# Tuning a nanobody against an Ig-like domain-containing protein

Our target is an Ig-like domain-containing protein from Eubacteriales.

Here is its sequence, which may be one domain of the protein: MKILMKSVDMICLNSFDGAITPIKFRWCEDGQEPKIIRIDRILDQKTEKLAGNLMLVFTVQSIINNVERIFEMKYEVKSYKWYLYKL

And here is the starting nanobody, numbered sequentially like the target: QVKLEESGGGSVQTGGSLRLTCAASGRTSSLGVMGWFRQAPGKEREFVSGINVIEDITGYADSVKGRFTISRDNAKNTVDLQMNSLKPEDTAIYYCAAARGYSRRFKESYFDYWGQGTQVTVSS

Every structure and outcome we discuss is a computed prediction, with no experiment behind it.

## R100K

We begin in the nanobody's CDR3, where R100 rests against target I42, and change it to lysine. In silico, R100K should lower affinity for the target. The lysine only grazes target D40, R41 and I42, although binder R105 picks up a contact with target I63. Both side chains are positive, so charge alone is apparently not enough here. The starting design remains the parent, our best design so far.

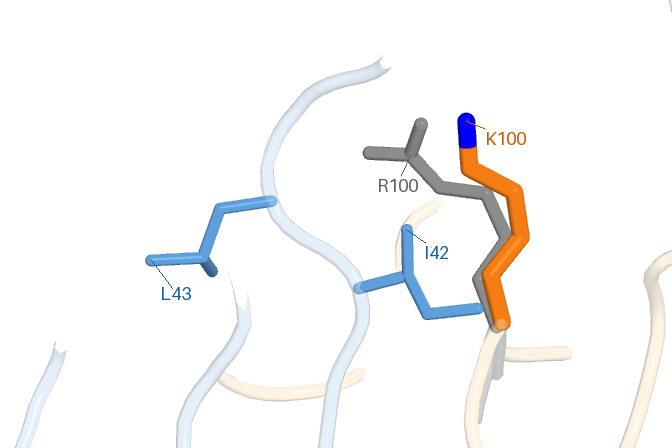
R100K beside target I42 and L43, with the old side chain in gray, the new one in orange and target residues in blue. In every panel, a dashed line is a polar contact in that particular model; a bond that most other predictions lack is treated as absent in the text.

## S103L

A little further along CDR3, S103 sits against target D40, and this variant makes it leucine. Our model estimates that S103L greatly diminishes binding. The nanobody can no longer be placed with confidence, so we have no new contacts to read. A bulky, greasy side chain is probably a poor neighbor for that aspartate. We keep the serine.

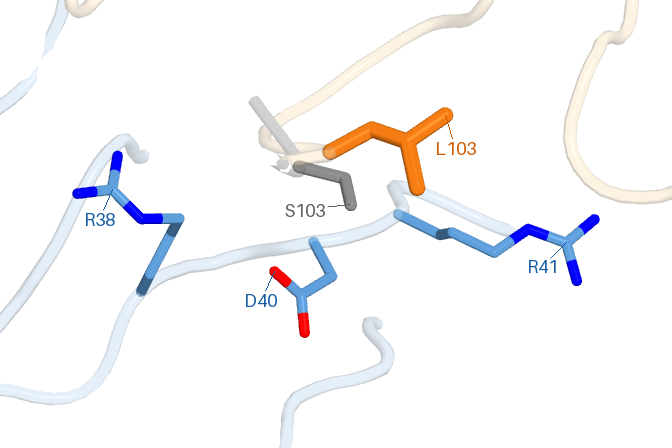
S103L laid onto the parent's pose, with target R38, D40 and R41.

## S109G

Now take S109, also in CDR3, which just brushes target R41, and change it to glycine. Against the target, the S109G form is predicted to perform far worse than the parent. No reliable binding geometry emerges, and so light a contact doesn't explain the loss. Perhaps glycine lets the loop slip out of shape. The parent stays.

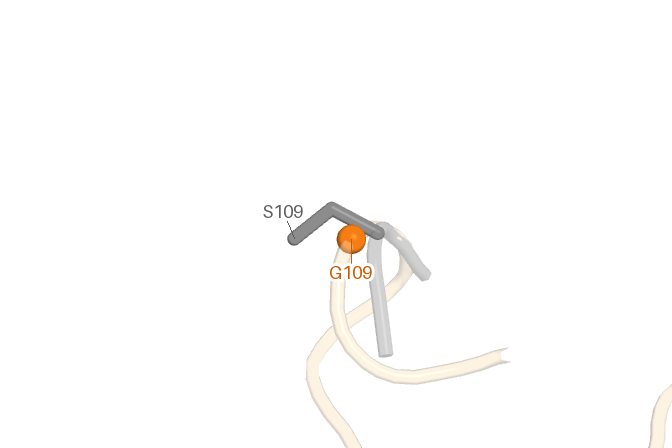
S109G, with no target residue near enough to be drawn.

## Y102S

Next, serine replaces Y102 in CDR3. The tyrosine hydrogen-bonds to target T21 and lies against P22 and I23, while its backbone bonds to target R38 and to the backbone of I39 and D40. Due to Y102S, the predicted interaction is reinforced, and this variant becomes the parent.

Serine gives up target T21, P22 and D40, but keeps the I23 contact and the backbone bonds to R38 and I39. Its hydroxyl now bonds to R38 as well, and in CDR1, S29 gains a hydrogen bond to target D17. A smaller residue may let the nanobody settle more comfortably on this surface.

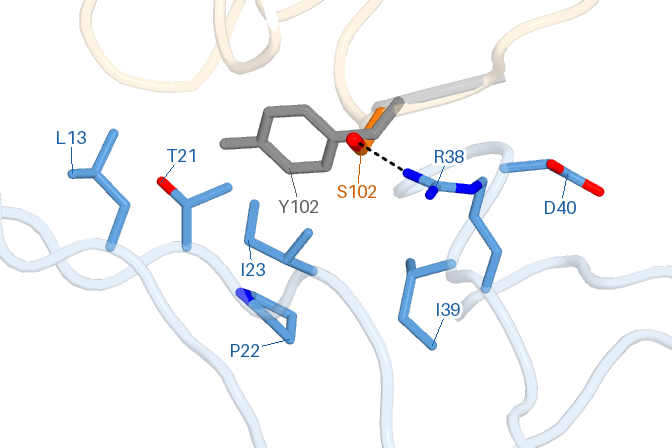
Y102S among target L13, T21, P22, I23, R38, I39 and D40.

## R105M

In our new parent, R105 of CDR3 leans on target I63. What happens with methionine? In silico, R105M should leave affinity about where it is. Methionine leans on I63 too, while binder S102 trades its side-chain bond to target R38 for bonds to the backbone of I23 and I39. A long nonpolar stretch, which both residues offer, seems sufficient in this parent. We don't carry the change forward.

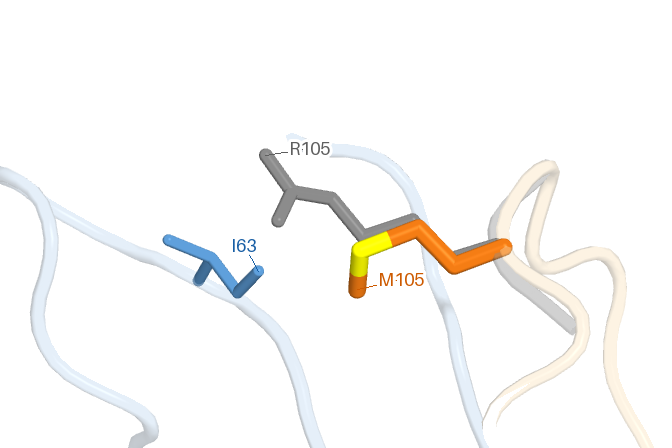
R105M next to target I63.

## R100E

Back to binder R100, whose backbone now hydrogen-bonds with that of target I42. Here it becomes glutamate. Our model estimates that R100E sharply diminishes binding, and it finds no convincing arrangement for the complex. Reversing the charge near target D40 may cause repulsion. Recall, though, that lysine also falls short, so arginine's shape probably matters too. R100 stays.

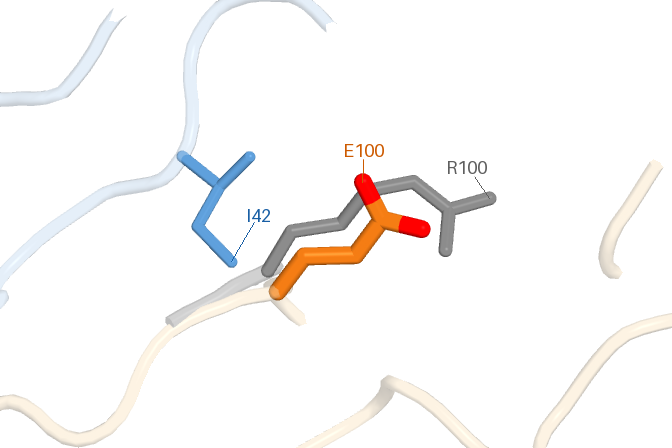
R100E next to target I42.

## S102K

Binder S102 touches target I23 and hydrogen-bonds with R38 and I39. This variant puts lysine there. Against the target, the S102K form is expected to perform much worse than the parent. Its placement is too uncertain to give us contacts, but a long, positive side chain plausibly sits badly beside target R38, and the hydroxyl is gone. We hold on to serine.

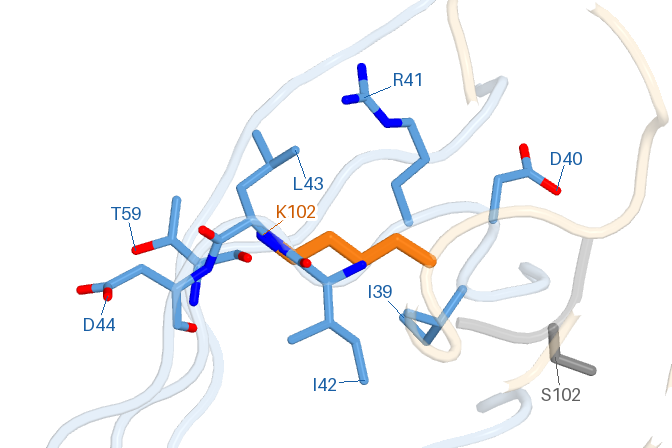
S102K laid onto the parent's pose, with target I39 through D44 and T59.

## I54D

Let's move to CDR2, where I54 nestles against target I23, and change it to aspartate. Due to I54D, the modelled interaction is severely undermined, with no dependable pose left. The likely reason is that two isoleucines shield each other from water, whereas a carboxylate pays heavily for leaving water to face a hydrocarbon. The parent keeps I54.

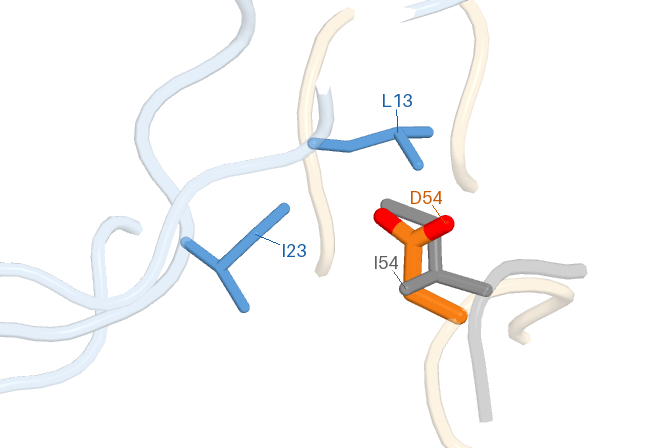
I54D laid onto the parent's pose, with target L13 and I23.

## R100F

Now phenylalanine takes the place of binder R100, the backbone partner of target I42. In silico, R100F should lower affinity for the target. The backbone bond disappears and the new residue only skims target D40, R41 and I42. A new hydrogen bond from S30 in CDR1 to target T21 doesn't compensate. Since lysine, glutamate and phenylalanine all trail arginine, its particular side chain may help position the loop. We leave it in place.

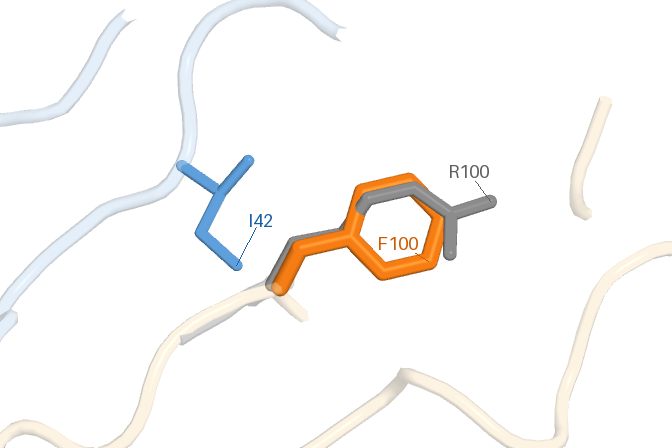
R100F next to target I42.

## S102T

Here we add a methyl group to binder S102, which contacts target I23, R38 and I39, making it threonine. Our model estimates that S102T diminishes binding. Yet threonine keeps serine's contacts and adds hydrogen bonds to the backbone of target I39 and D40, so the contacts don't account for the result. Its branch might strain the local fit, which would agree with serine, the smallest residue tried here, faring best. The parent is unchanged.

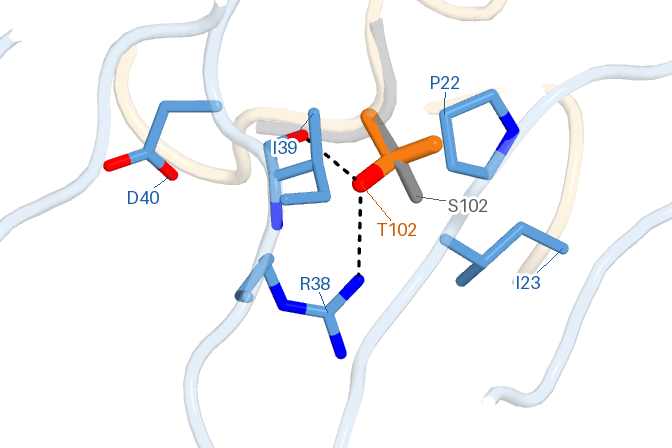
S102T among target P22, I23, R38, I39 and D40.

## G101I

Next door in CDR3, G101 lies lightly along target I39 through I42, and this variant makes it isoleucine. Against the target, the G101I form is predicted to perform far worse than the parent. We get no trustworthy picture of the complex. Glycine probably lets the loop approach where a side chain has no room, or allows a bend that isoleucine resists. We keep G101.

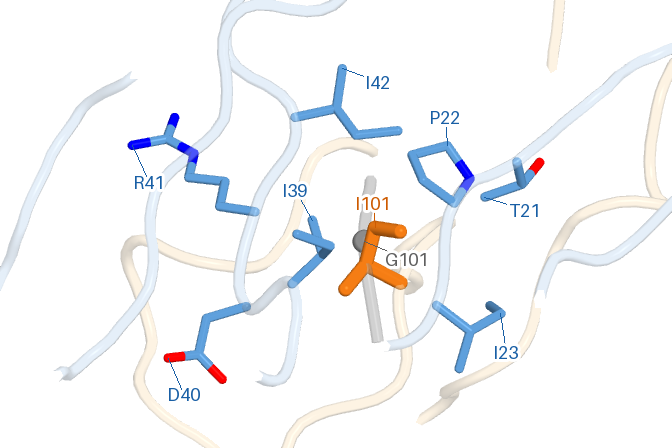
G101I with target T21 through I23 and I39 through I42.

## R104T

Now consider R104 in CDR3, which presses on target R38, its positive charge close to those of R38 and K24. The change is to threonine. Due to R104T, the computed interaction is reinforced. Threonine still rests on R38, and binder Y110 gains packing against target E68. Most likely, removing the charge relieves repulsion while preserving the contact. This variant, carrying Y102S/R104T, is now the parent.

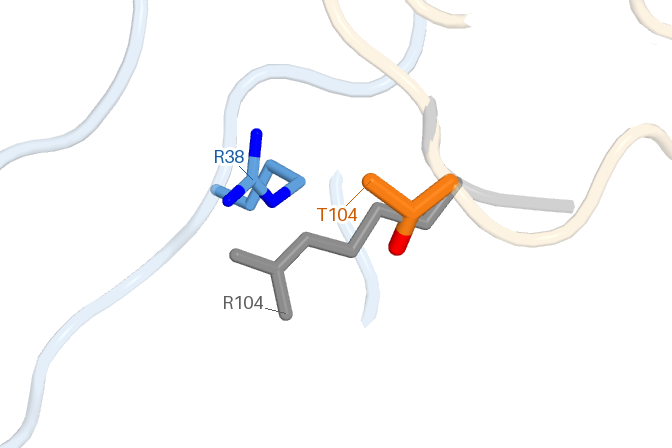
R104T next to target R38.

## R105G

In this parent, binder R105 both lies against target I63 and forms a salt bridge with E68. We change it to glycine. In silico, R105G should lower affinity for the target. Glycine holds no lasting contact, binder Y110 loses its packing on target E68, and binder S102 shifts its side-chain bond from target R38 to the backbone of I23 and I39. Taken with methionine in the earlier parent, this suggests that the position needs enough side chain to reach I63. Arginine stays.

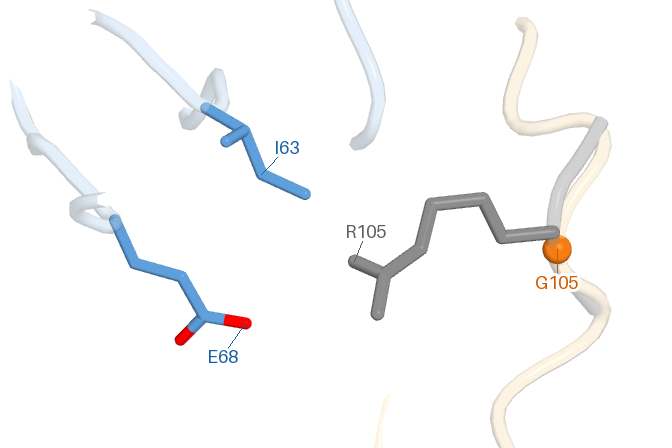
R105G with target I63 and E68.

## Y110G

Late in CDR3, Y110 spreads across target D40, R41 and E68. Its hydroxyl bonds to E68 and its backbone to R41. This variant substitutes glycine. Our model estimates that Y110G diminishes binding. Only a faint contact with target R41 remains at this position, although binder S102 gains a backbone bond with target D40. The lost packing surface is the probable cost, and we stay with the parent.

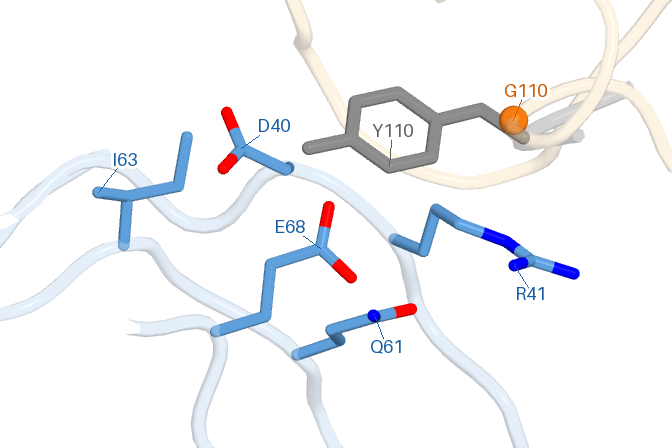
Y110G among target D40, R41, Q61, I63 and E68.

## Y110R

What if that same tyrosine, over target D40, R41 and E68, becomes arginine? Against the target, the Y110R form is expected to perform far worse than the parent. The arginine makes a salt bridge with target E68, but binder K107 loses its own bridge to that residue, and the ring's packing is gone. The new bridge seems merely to displace an existing one, and nearby target R41 may repel the added charge. We keep tyrosine.

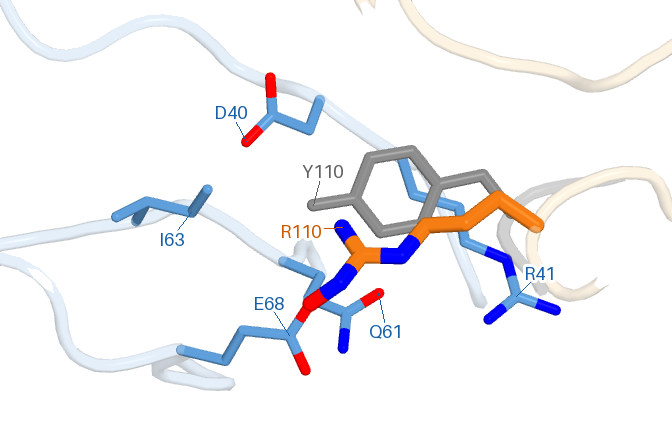
Y110R among target D40, R41, Q61, I63 and E68.

## Y110F

Phenylalanine at binder position 110 retains the ring that covers target D40, R41 and E68, and removes the hydroxyl that bonds to E68. With Y110F, the predicted strength of the interaction is essentially undisturbed. The hydrogen bonds to target E68 and R41 go, while the ring rests on D40 and R41 and now on Q61 and I63. Set beside glycine and arginine, this points to aromatic packing as the main contribution here. The parent stands.

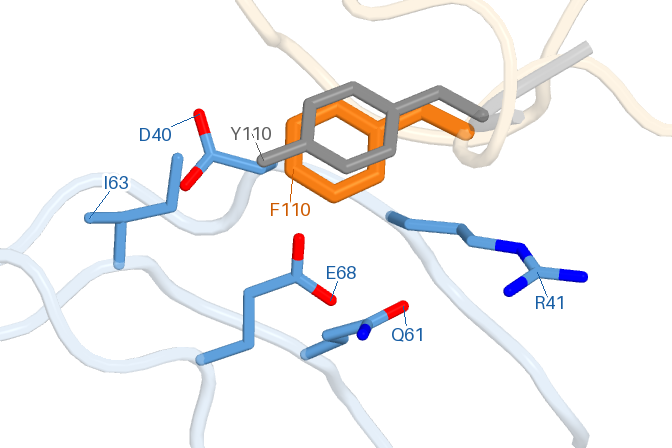
Y110F among target D40, R41, Q61, I63 and E68.

## Y102S/R104T and what the target wants

Our best design overall carries Y102S/R104T. It is predicted to bind far better than the starting nanobody, with moderate confidence in the modelled interface.

Here is its sequence: QVKLEESGGGSVQTGGSLRLTCAASGRTSSLGVMGWFRQAPGKEREFVSGINVIEDITGYADSVKGRFTISRDNAKNTVDLQMNSLKPEDTAIYYCAAARGSSTRFKESYFDYWGQGTQVTVSS

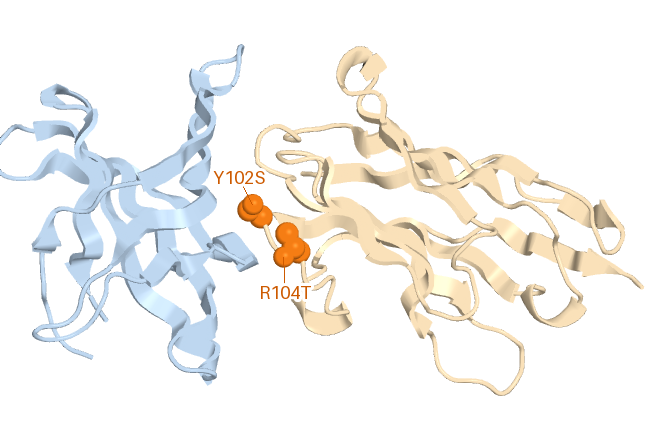
The whole final complex, with the target in pale blue, the binder in pale orange and the side chains changed by Y102S/R104T as orange spheres.

So what do the predictions favor? At the center, they favor a CDR3 that pairs backbone to backbone with the target: binder R100 with target I42, S102 with I39, and S103 with D40. Along that stretch they prefer arginine at 100, glycine at 101 and serine at 102 and 103, followed by uncharged threonine at 104, near target K24 and R38.

Further along the binder, they favor a long side chain at 105 that reaches target I63, serine over glycine at 109, and an aromatic ring at 110. In CDR2, they favor hydrophobic I54 against target I23. The model also shows salt bridges from binder E55 to target K24 and R38, from K107 to target E68, and from D112 to target R41, with CDR1 touching target D17 and T21, though no variant changes those binder residues.

The predictions argue against bulk at binder positions 101 to 103, positive charge beside target R38, an acid facing target I23, and giving up the ring at 110 for a salt bridge.